The target is an OB-fold nucleic acid binding domain protein from Euryarchaeota: MPDRFTKSPFKKVKIKEIPNEKYVSVVGAIIKKDRNDILLDDGTGQIEVVFGEDITFKEGDIVRVFGVAISGSLKGELIQDMSELDIKLYRESFDKIKSLYYK

The starting antibody Fv, numbered sequentially along each chain (H: heavy, L: light; target residues unprefixed), is: VH: EVQLVQSGAEVKKPGSSVKVSCKASGGTFSRMAFSWVRQAPGQGLEWMGGISNFFETANYAQKFQGRVTITADESTSTAYMELSSLRSEDTAVYYCARSEHRFYADIDSWGQGTLVTVSS VL: NFMLTQPHSVSESPGKTVTISCTRSSGSIGRYIVYWYQQRPGSAPTTVIYRHSERPSGVPDRFSGSIDSSSNSASLTISGLKTEDEADYYCQSNDSSTREVVFGGGTKLTVL

A model of the two together, with the target as the first chain:
């Protein structure tokens, strides 16, 4: 039952809870952007995300980043627009998924 | 254009609390973030804490942890800062400061300030 | 946590150029955004440099911001100095680990 929610190769986490050397996804706001690097803040923590290519997103955008945590940074593999995200609904589903696995 | 209007000056006794309001007009309040910054007479700017409305999280400078509470009320578009256990050294002008980019460090607008005087 | 160190005061004549420094004690200054605020006597601060080098509407282009990674410092440069520029100037940045905001100690600019 619980493993159906974790079949994604990227575990959905809050930034302050990112496990080292794991594949994760995080949702946050871009608070600083360079060509292929961003600083992401989700209200719980901040993490630098490094991409292999320039990205088109800008500061202030809400994004989901998929990557692997390495040495306190996230090596970004994919970035998605989350500008229409309902943050309350997203966090309610996050907490529900978490409770299903840790009962 | 966003405007920030703060509540009026207050005179308080030591040991009491003060709650300063900051009403925002313009923009989308739920996407704003706020910092609270104070300035004692003749001194520099001192960050007390901030709130991200979008993420519904507040953070406080270590110095004020346990004495300060920062909140926001979307229904009135008003941010609040409450400082408890007041002492004379808390006499200062208290500013609210706003960010449109959901992180309270990214300040683009300032309120007019609220003088809080703590005296016996 | 980190500190932002500014000179206590600077002075310069009208029409000249002044630079106010802001040195970060730890962590790379270029990894975080630096802001600059002007505060005239008796007034609230106003933002003069937004996100390293952007000027809000109404801020003259003689105000500019820059980063120097080798000295781990930011600078506010005011060219064509006017008497109305006499004010206190503060830099500000943040700490990603604590998410706390830090202001520099402030620099009093005197225009003689």
């Amino acid at each position: 039952m619980p493993d159906r929610f974790t079949k994604s190769p990227f575990k959905k986490v809050k930034i302050k809870e990112i496990p080292n050397e794991k594949y994760v996804s995080v949702v946050g706001a871009i608070i600083k952007k360079d060509r292929n690097d961003i600083l992401l803040d989700d209200g719980t923590g901040q993490i630098e995300v490094v991409f292999g290519e320039d990205i088109t997103f800008k500061e202030g955008d809400i994004v989901r980043v998929f990557g692997v945590a390495i040495s306190g940074s996230l090596k970004g593999e994919l970035i998605q627009d989350m500008s229409e995200l309902d943050i309350k609904l997203y966090r309610e589903s996050f907490d529900k998924i978490k409770s299903l696995y840790y009962k | 254009e966003v405007q920030l209007v703060q509540s009026g000056a207050e005179v308080k006794k030591p040991g009491s609390s003060v709650k300063v309001s900051c009403k925002a007009s313009g923009g989308t309040f739920s996407r704003m973030a706020f910092s609270w910054v104070r300035q004692a007479p003749g001194q520099g700017l001192e960050w007390m804490g901030g709130i991200s409305n979008f993420f519904e999280t507040a953070n406080y400078a270590q110095k004020f942890q346990g004495r300060v509470t920062i909140t926001a009320d979307e229904s009135t578009s008003t941010a609040y800062m409450e400082l408890s256990s007041l002492r004379s050294e808390d006499t200062a002008v208290y500013y609210c400061a706003r960010s449109e980019h959901r992180f309270y460090a990214d300040i683009d607008s300032w309120g007019q300030g609220t003088l809080v005087t703590v005296s016996s | 946590n980190f500190m932002l160190t500014q000179p206590h005061s600077v002075s310069e004549s009208p029409g000249k150029t002044v630079t106010i420094s802001c040195t970060r004690s730890s962590g790379s200054i270029g990894r975080y955004i630096v802001y600059w605020y002007q505060q005239r006597p008796g007034s609230a601060p106003t933002t003069v440099i937004y996100r390293h080098s952007e000027r809000p509407s109404g801020v003259p282009d003689r105000f500019s911001g820059s980063i120097d990674s080798s000295s781990n410092s930011a600078s506010l440069t005011i060219s064509g100095l006017k008497t109305e520029d006499e004010a206190d100037y503060y830099c500000q940045s943040n700490d990603s680990s604590t998410r706390e905001v830090v202001f520099g100690g402030g620099t009093k600019l005197t225009v003689l």

All structures and binding effects here are computed predictions, not measurements.

How does H:R31I/H:F55L/L:R31S change binding relative to the starting design, the first template? It sharply erodes predicted binding. In the template, H:F55 lies against G28, A29, D42, G43, I87 and R91, L:R31 forms a salt bridge with E48, and H:R31 grazes S83. The variant cannot be placed reliably, and no single replacement can be blamed.

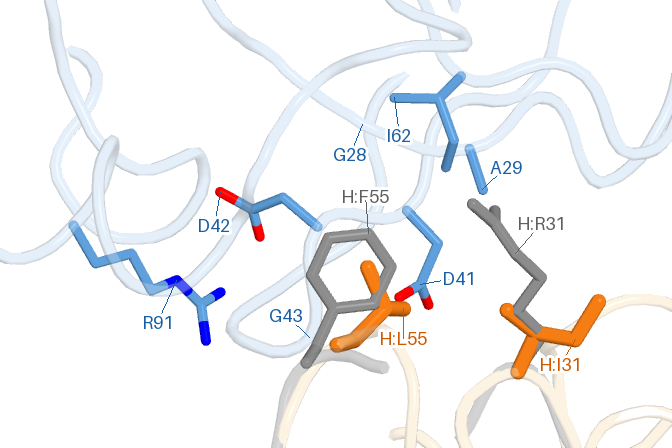
H:F55L and H:R31I overlaid on the template's pose near G28, D42, I62 and R91, with old side chains gray, new ones orange and target residues blue. Each close-up shows one of several predicted models, with close polar atoms joined by dashes; the text goes by what most predictions agree on, which may be fewer bonds.

Claim: H:E56W/L:G30D/L:R31Q binds better than the template. Agree or disagree? Disagree; it is predicted to bind far worse, with no dependable pose. The replacements remove the charges behind two salt bridges, H:E56 to K88 and L:R31 to E48, and alter L:G30, whose backbone hydrogen-bonds to K32. Any of these could contribute.

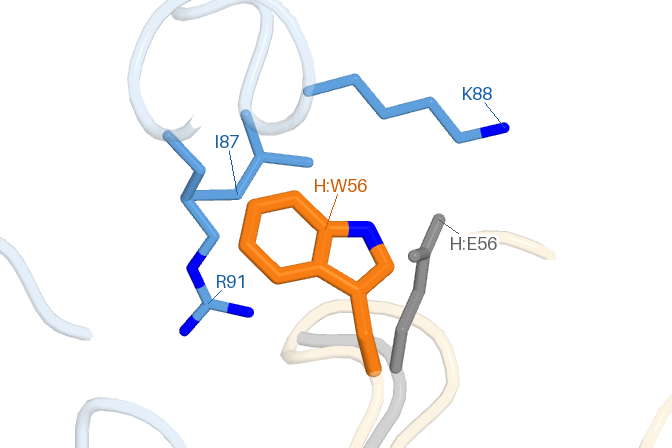
H:E56W overlaid on the template's pose beside I87, K88 and R91.

Is binding preserved in the L:R99E design? No, predicted binding is greatly reduced. L:R99 pairs with D41, hydrogen-bonds to the G43 backbone and rests against G43, G45 and Q46. Glutamate would face D41 with a like charge, which may explain why no convincing complex emerges.

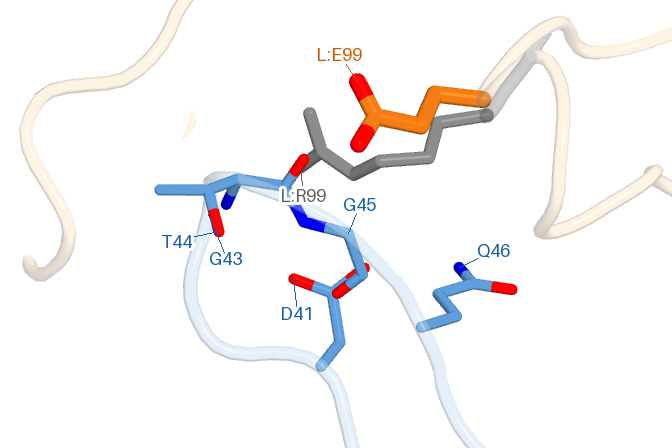
L:R99E superimposed on the template's pose near D41, G43 and Q46.

What does H:F54I/H:R102S/L:Y32L do to binding? It weakens it in the model. H:I54 still touches I62 and I87, but H:S102 trades the arginine's contacts with A29, G60 and I62 for D41, and L:L32 loses L39. The pose shifts and H:F55 loses G43 and I87, suggesting that the smaller side chains together seat the antibody less well.

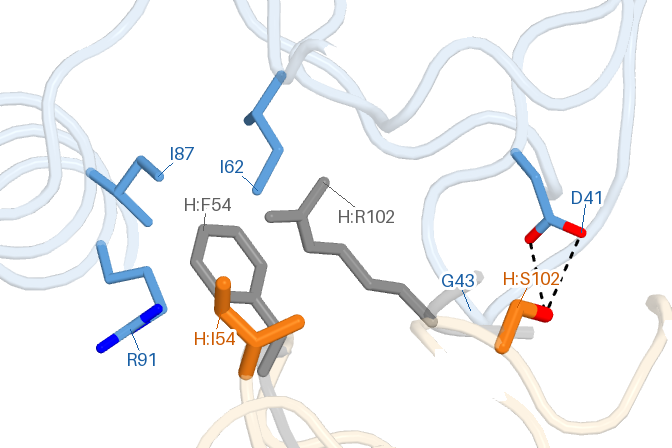
H:R102S and H:F54I near D41, I62 and I87, with the template laid onto the new pose.

Claim: H:F55I improves on the template. Agree or disagree? Disagree; computed binding is far worse, and the pose becomes uncertain. Isoleucine is hydrophobic too, but its branched shape probably cannot reproduce the flat ring's fit against G28, A29, D42 and G43.

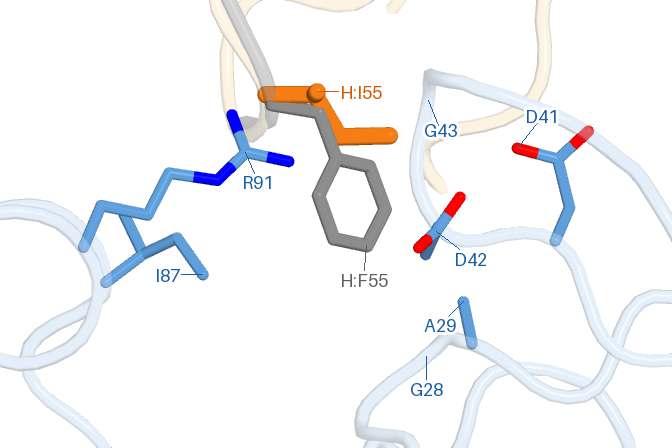
H:F55I overlaid on the template's pose among G28, A29, D42 and G43.

Does the L:R51Y design preserve binding? No, it is expected to bind less well. L:R51 lies against E59 and forms a salt bridge with it. Neutral tyrosine cannot supply that pairing, a plausible cause, although the variant's position is too uncertain to read its contacts.

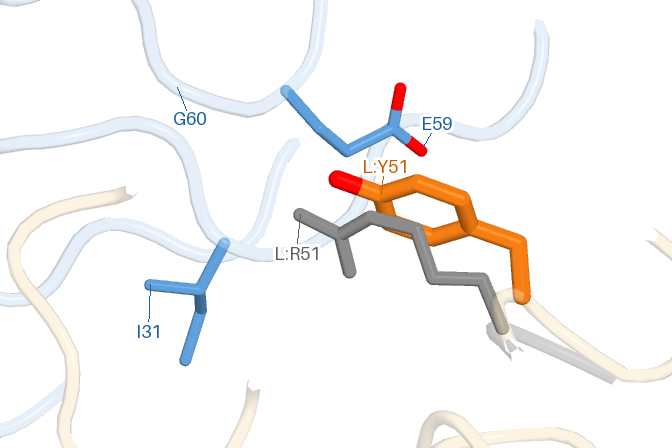
L:R51Y beside I31, E59 and G60.

How does L:Y32E affect binding? It leaves predicted binding about as is, so the template stays. The tyrosine's packing against L39 disappears, as does that of L:S96 against Q46, while the glutamate only brushes K32. The ring therefore seems dispensable.

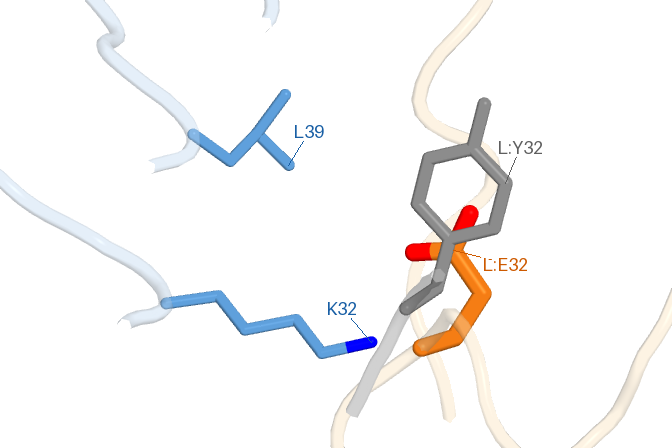
L:Y32E near the target's K32 and L39.

Claim: L:Y32Q is a better binder than the template. Agree or disagree? Agree, it is predicted to bind better and becomes the template. Glutamine gives up the same packing as glutamate but hydrogen-bonds to Q46. A neutral amide, able both to donate and to accept, apparently suits this polar spot, even though L:E54 now approaches the like-charged E59.

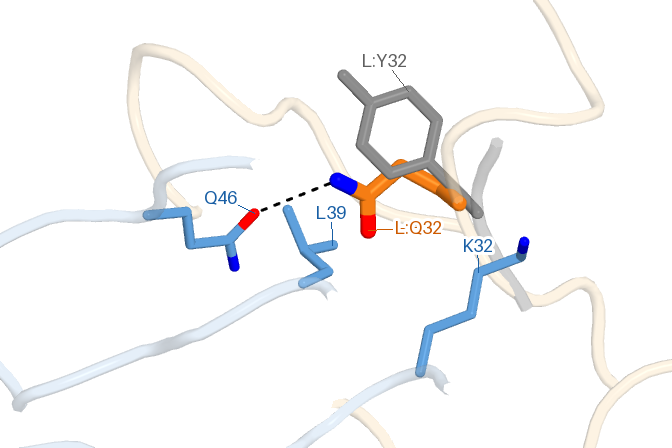
L:Y32Q with K32, L39 and Q46.

Is binding preserved with H:F54W/H:T57Q/L:G30I? No, modelled binding is reduced. H:W54 retains I62 and I87, and L:I30 keeps the backbone hydrogen bond to K32. H:Q57 still touches G43 but lacks the threonine's hydrogen bond to its backbone. That loss may matter, though it cannot be separated from the added bulk at all three positions.

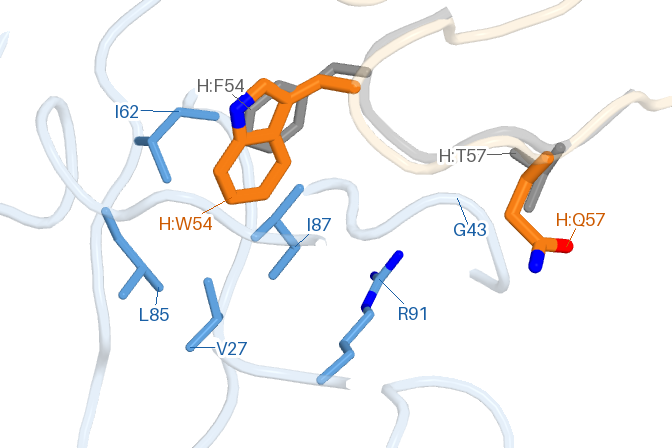
H:F54W and H:T57Q near G43, I62, I87 and R91.

How does H:N53I/L:I33P/L:N94F change binding? It boosts predicted binding, and all three replacements enter the template. H:I53 gains a backbone hydrogen bond to R91, L:P33 touches I31 as well as K32, and L:F94 settles against Q46, which the asparagine only skims. Elsewhere, H:F54 and H:F55 reach Y90, and H:E74 pairs with R91. Together these gains seem to outweigh the loss of the L:R51 salt bridge and of H:R102's contacts with A29 and G60.

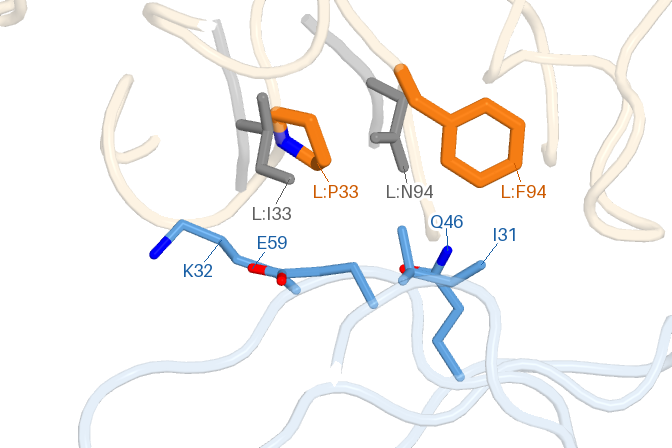
L:I33P and L:N94F near I31, K32 and Q46.

Claim: H:F103Y binds better than the template. Agree or disagree? Disagree; it is computed to bind worse. The ring keeps its contacts with I31 and D41, and tyrosine adds a hydrogen bond to Q46, so the contacts do not explain the decline.

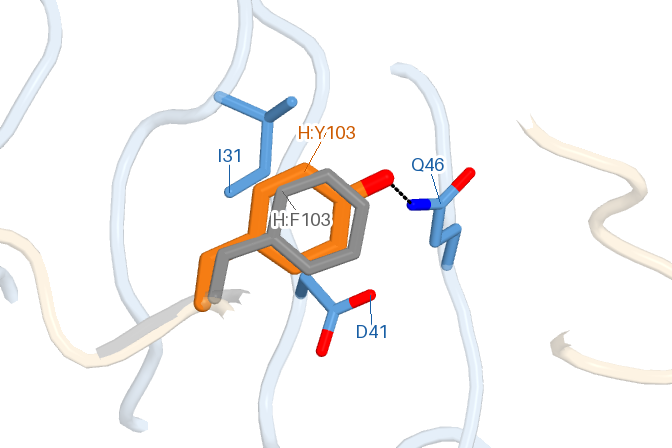
H:F103Y with I31, D41 and Q46.

Does binding hold up in the L:G30Q/L:S96Q/L:R99Y design? No, it falls in the prediction. L:Q30 makes a backbone hydrogen bond to K32, L:Q96 meets Q46, and L:Y99 hydrogen-bonds to D41 and the backbones of G43 and T44. However, the salt bridge to D41 is gone, and H:E56 nears the target's D95. These electrostatic costs may exceed the gains, even with the L:R51 salt bridge restored.

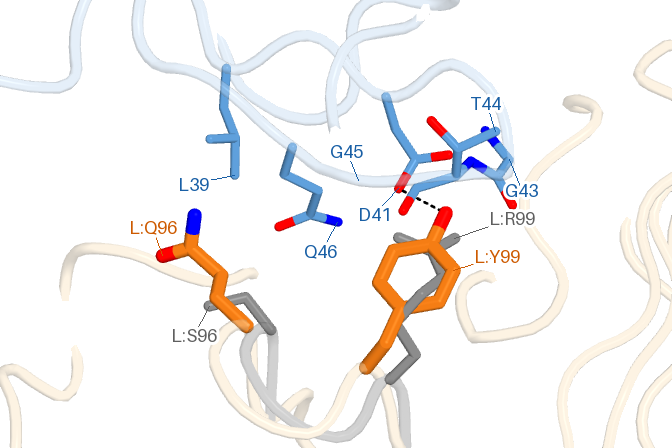
L:R99Y and L:S96Q near D41, G43, T44 and Q46.

What effect does L:R99Q have on binding? It severely erodes predicted binding, leaving no trustworthy pose. Glutamine can hydrogen-bond but cannot form arginine's salt bridge with D41. Since a neutral replacement suffers as the acidic one does, the positive charge and long reach probably matter in themselves.

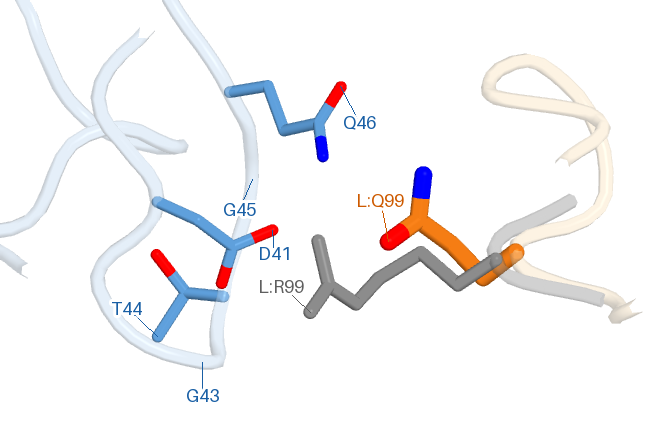
L:R99Q superimposed on the template's pose beside D41, G43 and T44.

Claim: H:E56F/H:R102A/H:F103Y outperforms the template. Agree or disagree? Agree, it binds better in the model and becomes the template. H:F56 exchanges a salt bridge with R91 for packing against R91, F94, K98 and Y102, where aromatic rings and long aliphatic stems offer nonpolar surface. H:A102 hardly reaches I62, which H:R31 now contacts, and H:Y103 hydrogen-bonds to Q46. Because H:F103Y alone is unfavorable, the new ring at H:56 is a plausible source of the gain, but this design does not isolate it.

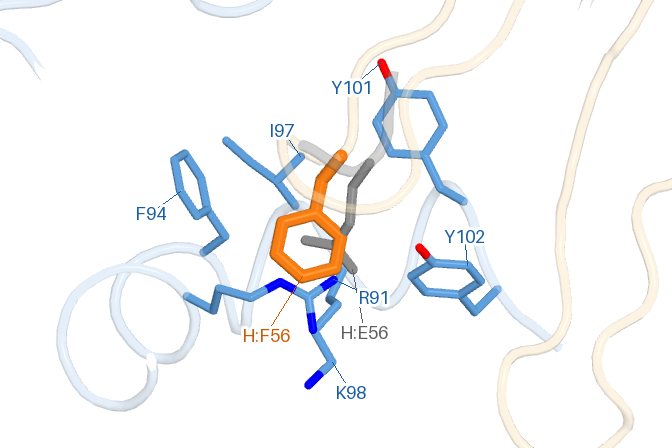
H:E56F beside R91, F94, K98 and Y102.

Is binding preserved with H:S30D/H:R31I/H:Y103N? No, it is predicted to drop. H:D30 gains a salt bridge with R91 and H:I31 keeps I62, but H:N103 touches only the target's I31, losing D41 and Q46. L:G30 and L:P33 also let go of K32. Removing the large ring may loosen this region, though the other replacements could share responsibility.

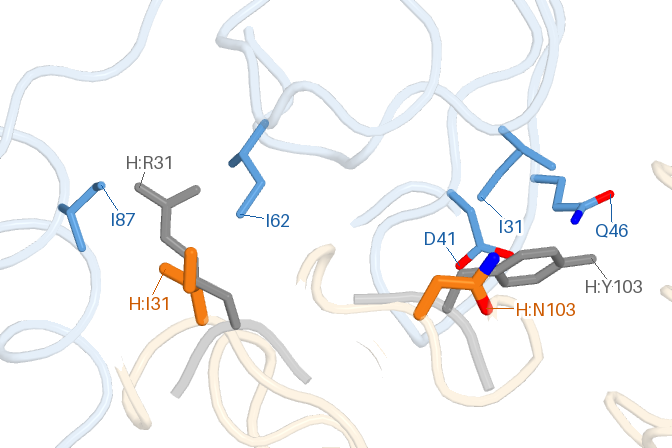
H:Y103N and H:R31I near the target's I31, D41, Q46 and I62.

How does H:F55H alter binding? It greatly weakens computed binding. In this template H:F55 contacts V27, G28, D42 and Y90. Histidine hydrogen-bonds to the D42 backbone and touches D42 and G43, but loses the other three. Taken with the isoleucine result, this suggests that the site needs a side chain both flat and nonpolar.

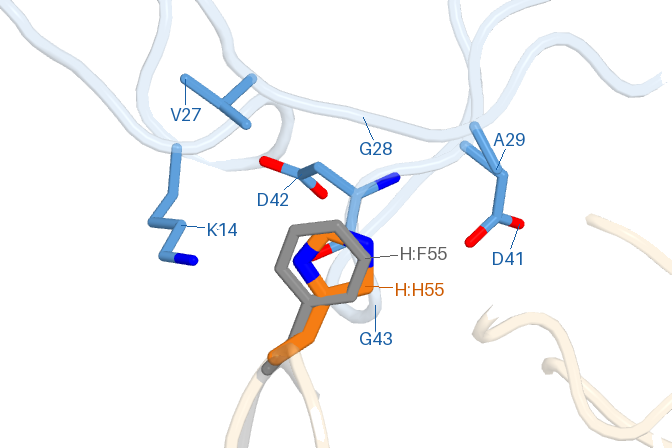
H:F55H among V27, G28, D42 and G43.

Claim: H:F56E/H:H101P/H:A102G is a better binder than the template. Agree or disagree? Disagree; it is expected to bind worse. H:E56 forms salt bridges with R91 and K96 but abandons F94, K98 and Y102. H:P101 still meets G60, while H:G102 has no lasting contact. The result fits a preference for aromatic packing at H:56, although proline and glycine may also disturb the CDR-H3 loop.

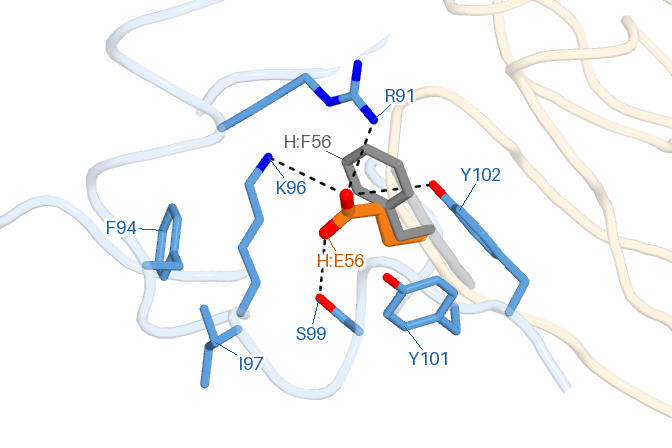
H:F56E near R91, F94, K96 and Y102.

The best design overall, predicted to bind far better than the start, carries H:N53I/H:E56F/H:R102A/H:F103Y and L:Y32Q/L:I33P/L:N94F: VH: EVQLVQSGAEVKKPGSSVKVSCKASGGTFSRMAFSWVRQAPGQGLEWMGGISIFFFTANYAQKFQGRVTITADESTSTAYMELSSLRSEDTAVYYCARSEHAYYADIDSWGQGTLVTVSS VL: NFMLTQPHSVSESPGKTVTISCTRSSGSIGRQPVYWYQQRPGSAPTTVIYRHSERPSGVPDRFSGSIDSSSNSASLTISGLKTEDEADYYCQSFDSSTREVVFGGGTKLTVL

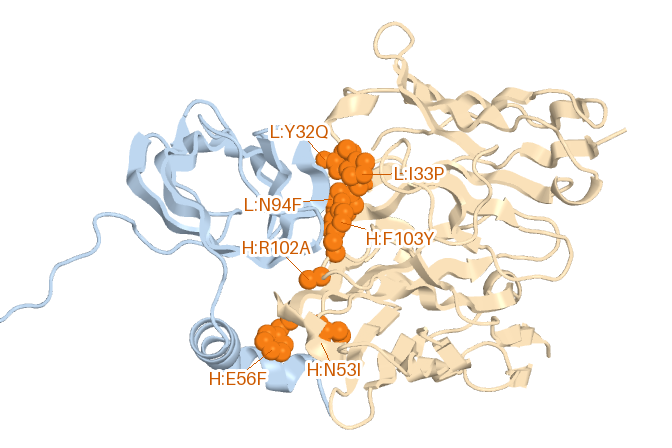
The final complex, with the target pale blue, the binder pale orange and side chains that differ from the start as orange spheres.

The predictions most clearly favor two anchors: phenylalanine at H:55, against V27, G28, D42 and Y90, and arginine at L:99, paired with D41. Around them, they favor aromatic packing from H:F54 and H:F56 along the helix bearing R91, a neutral amide at L:32 facing Q46, and arginine over tyrosine at L:51 near E59. A ring at H:103 appears useful against I31 and D41, although tyrosine alone is no improvement on phenylalanine. H:I53, L:P33 and L:F94 are supported only as a group.

The predictions argue against neutralizing or reversing the charge at L:99, putting aliphatic or polar residues at H:55, and surrendering broad ring contacts merely to add a hydrogen bond or salt bridge.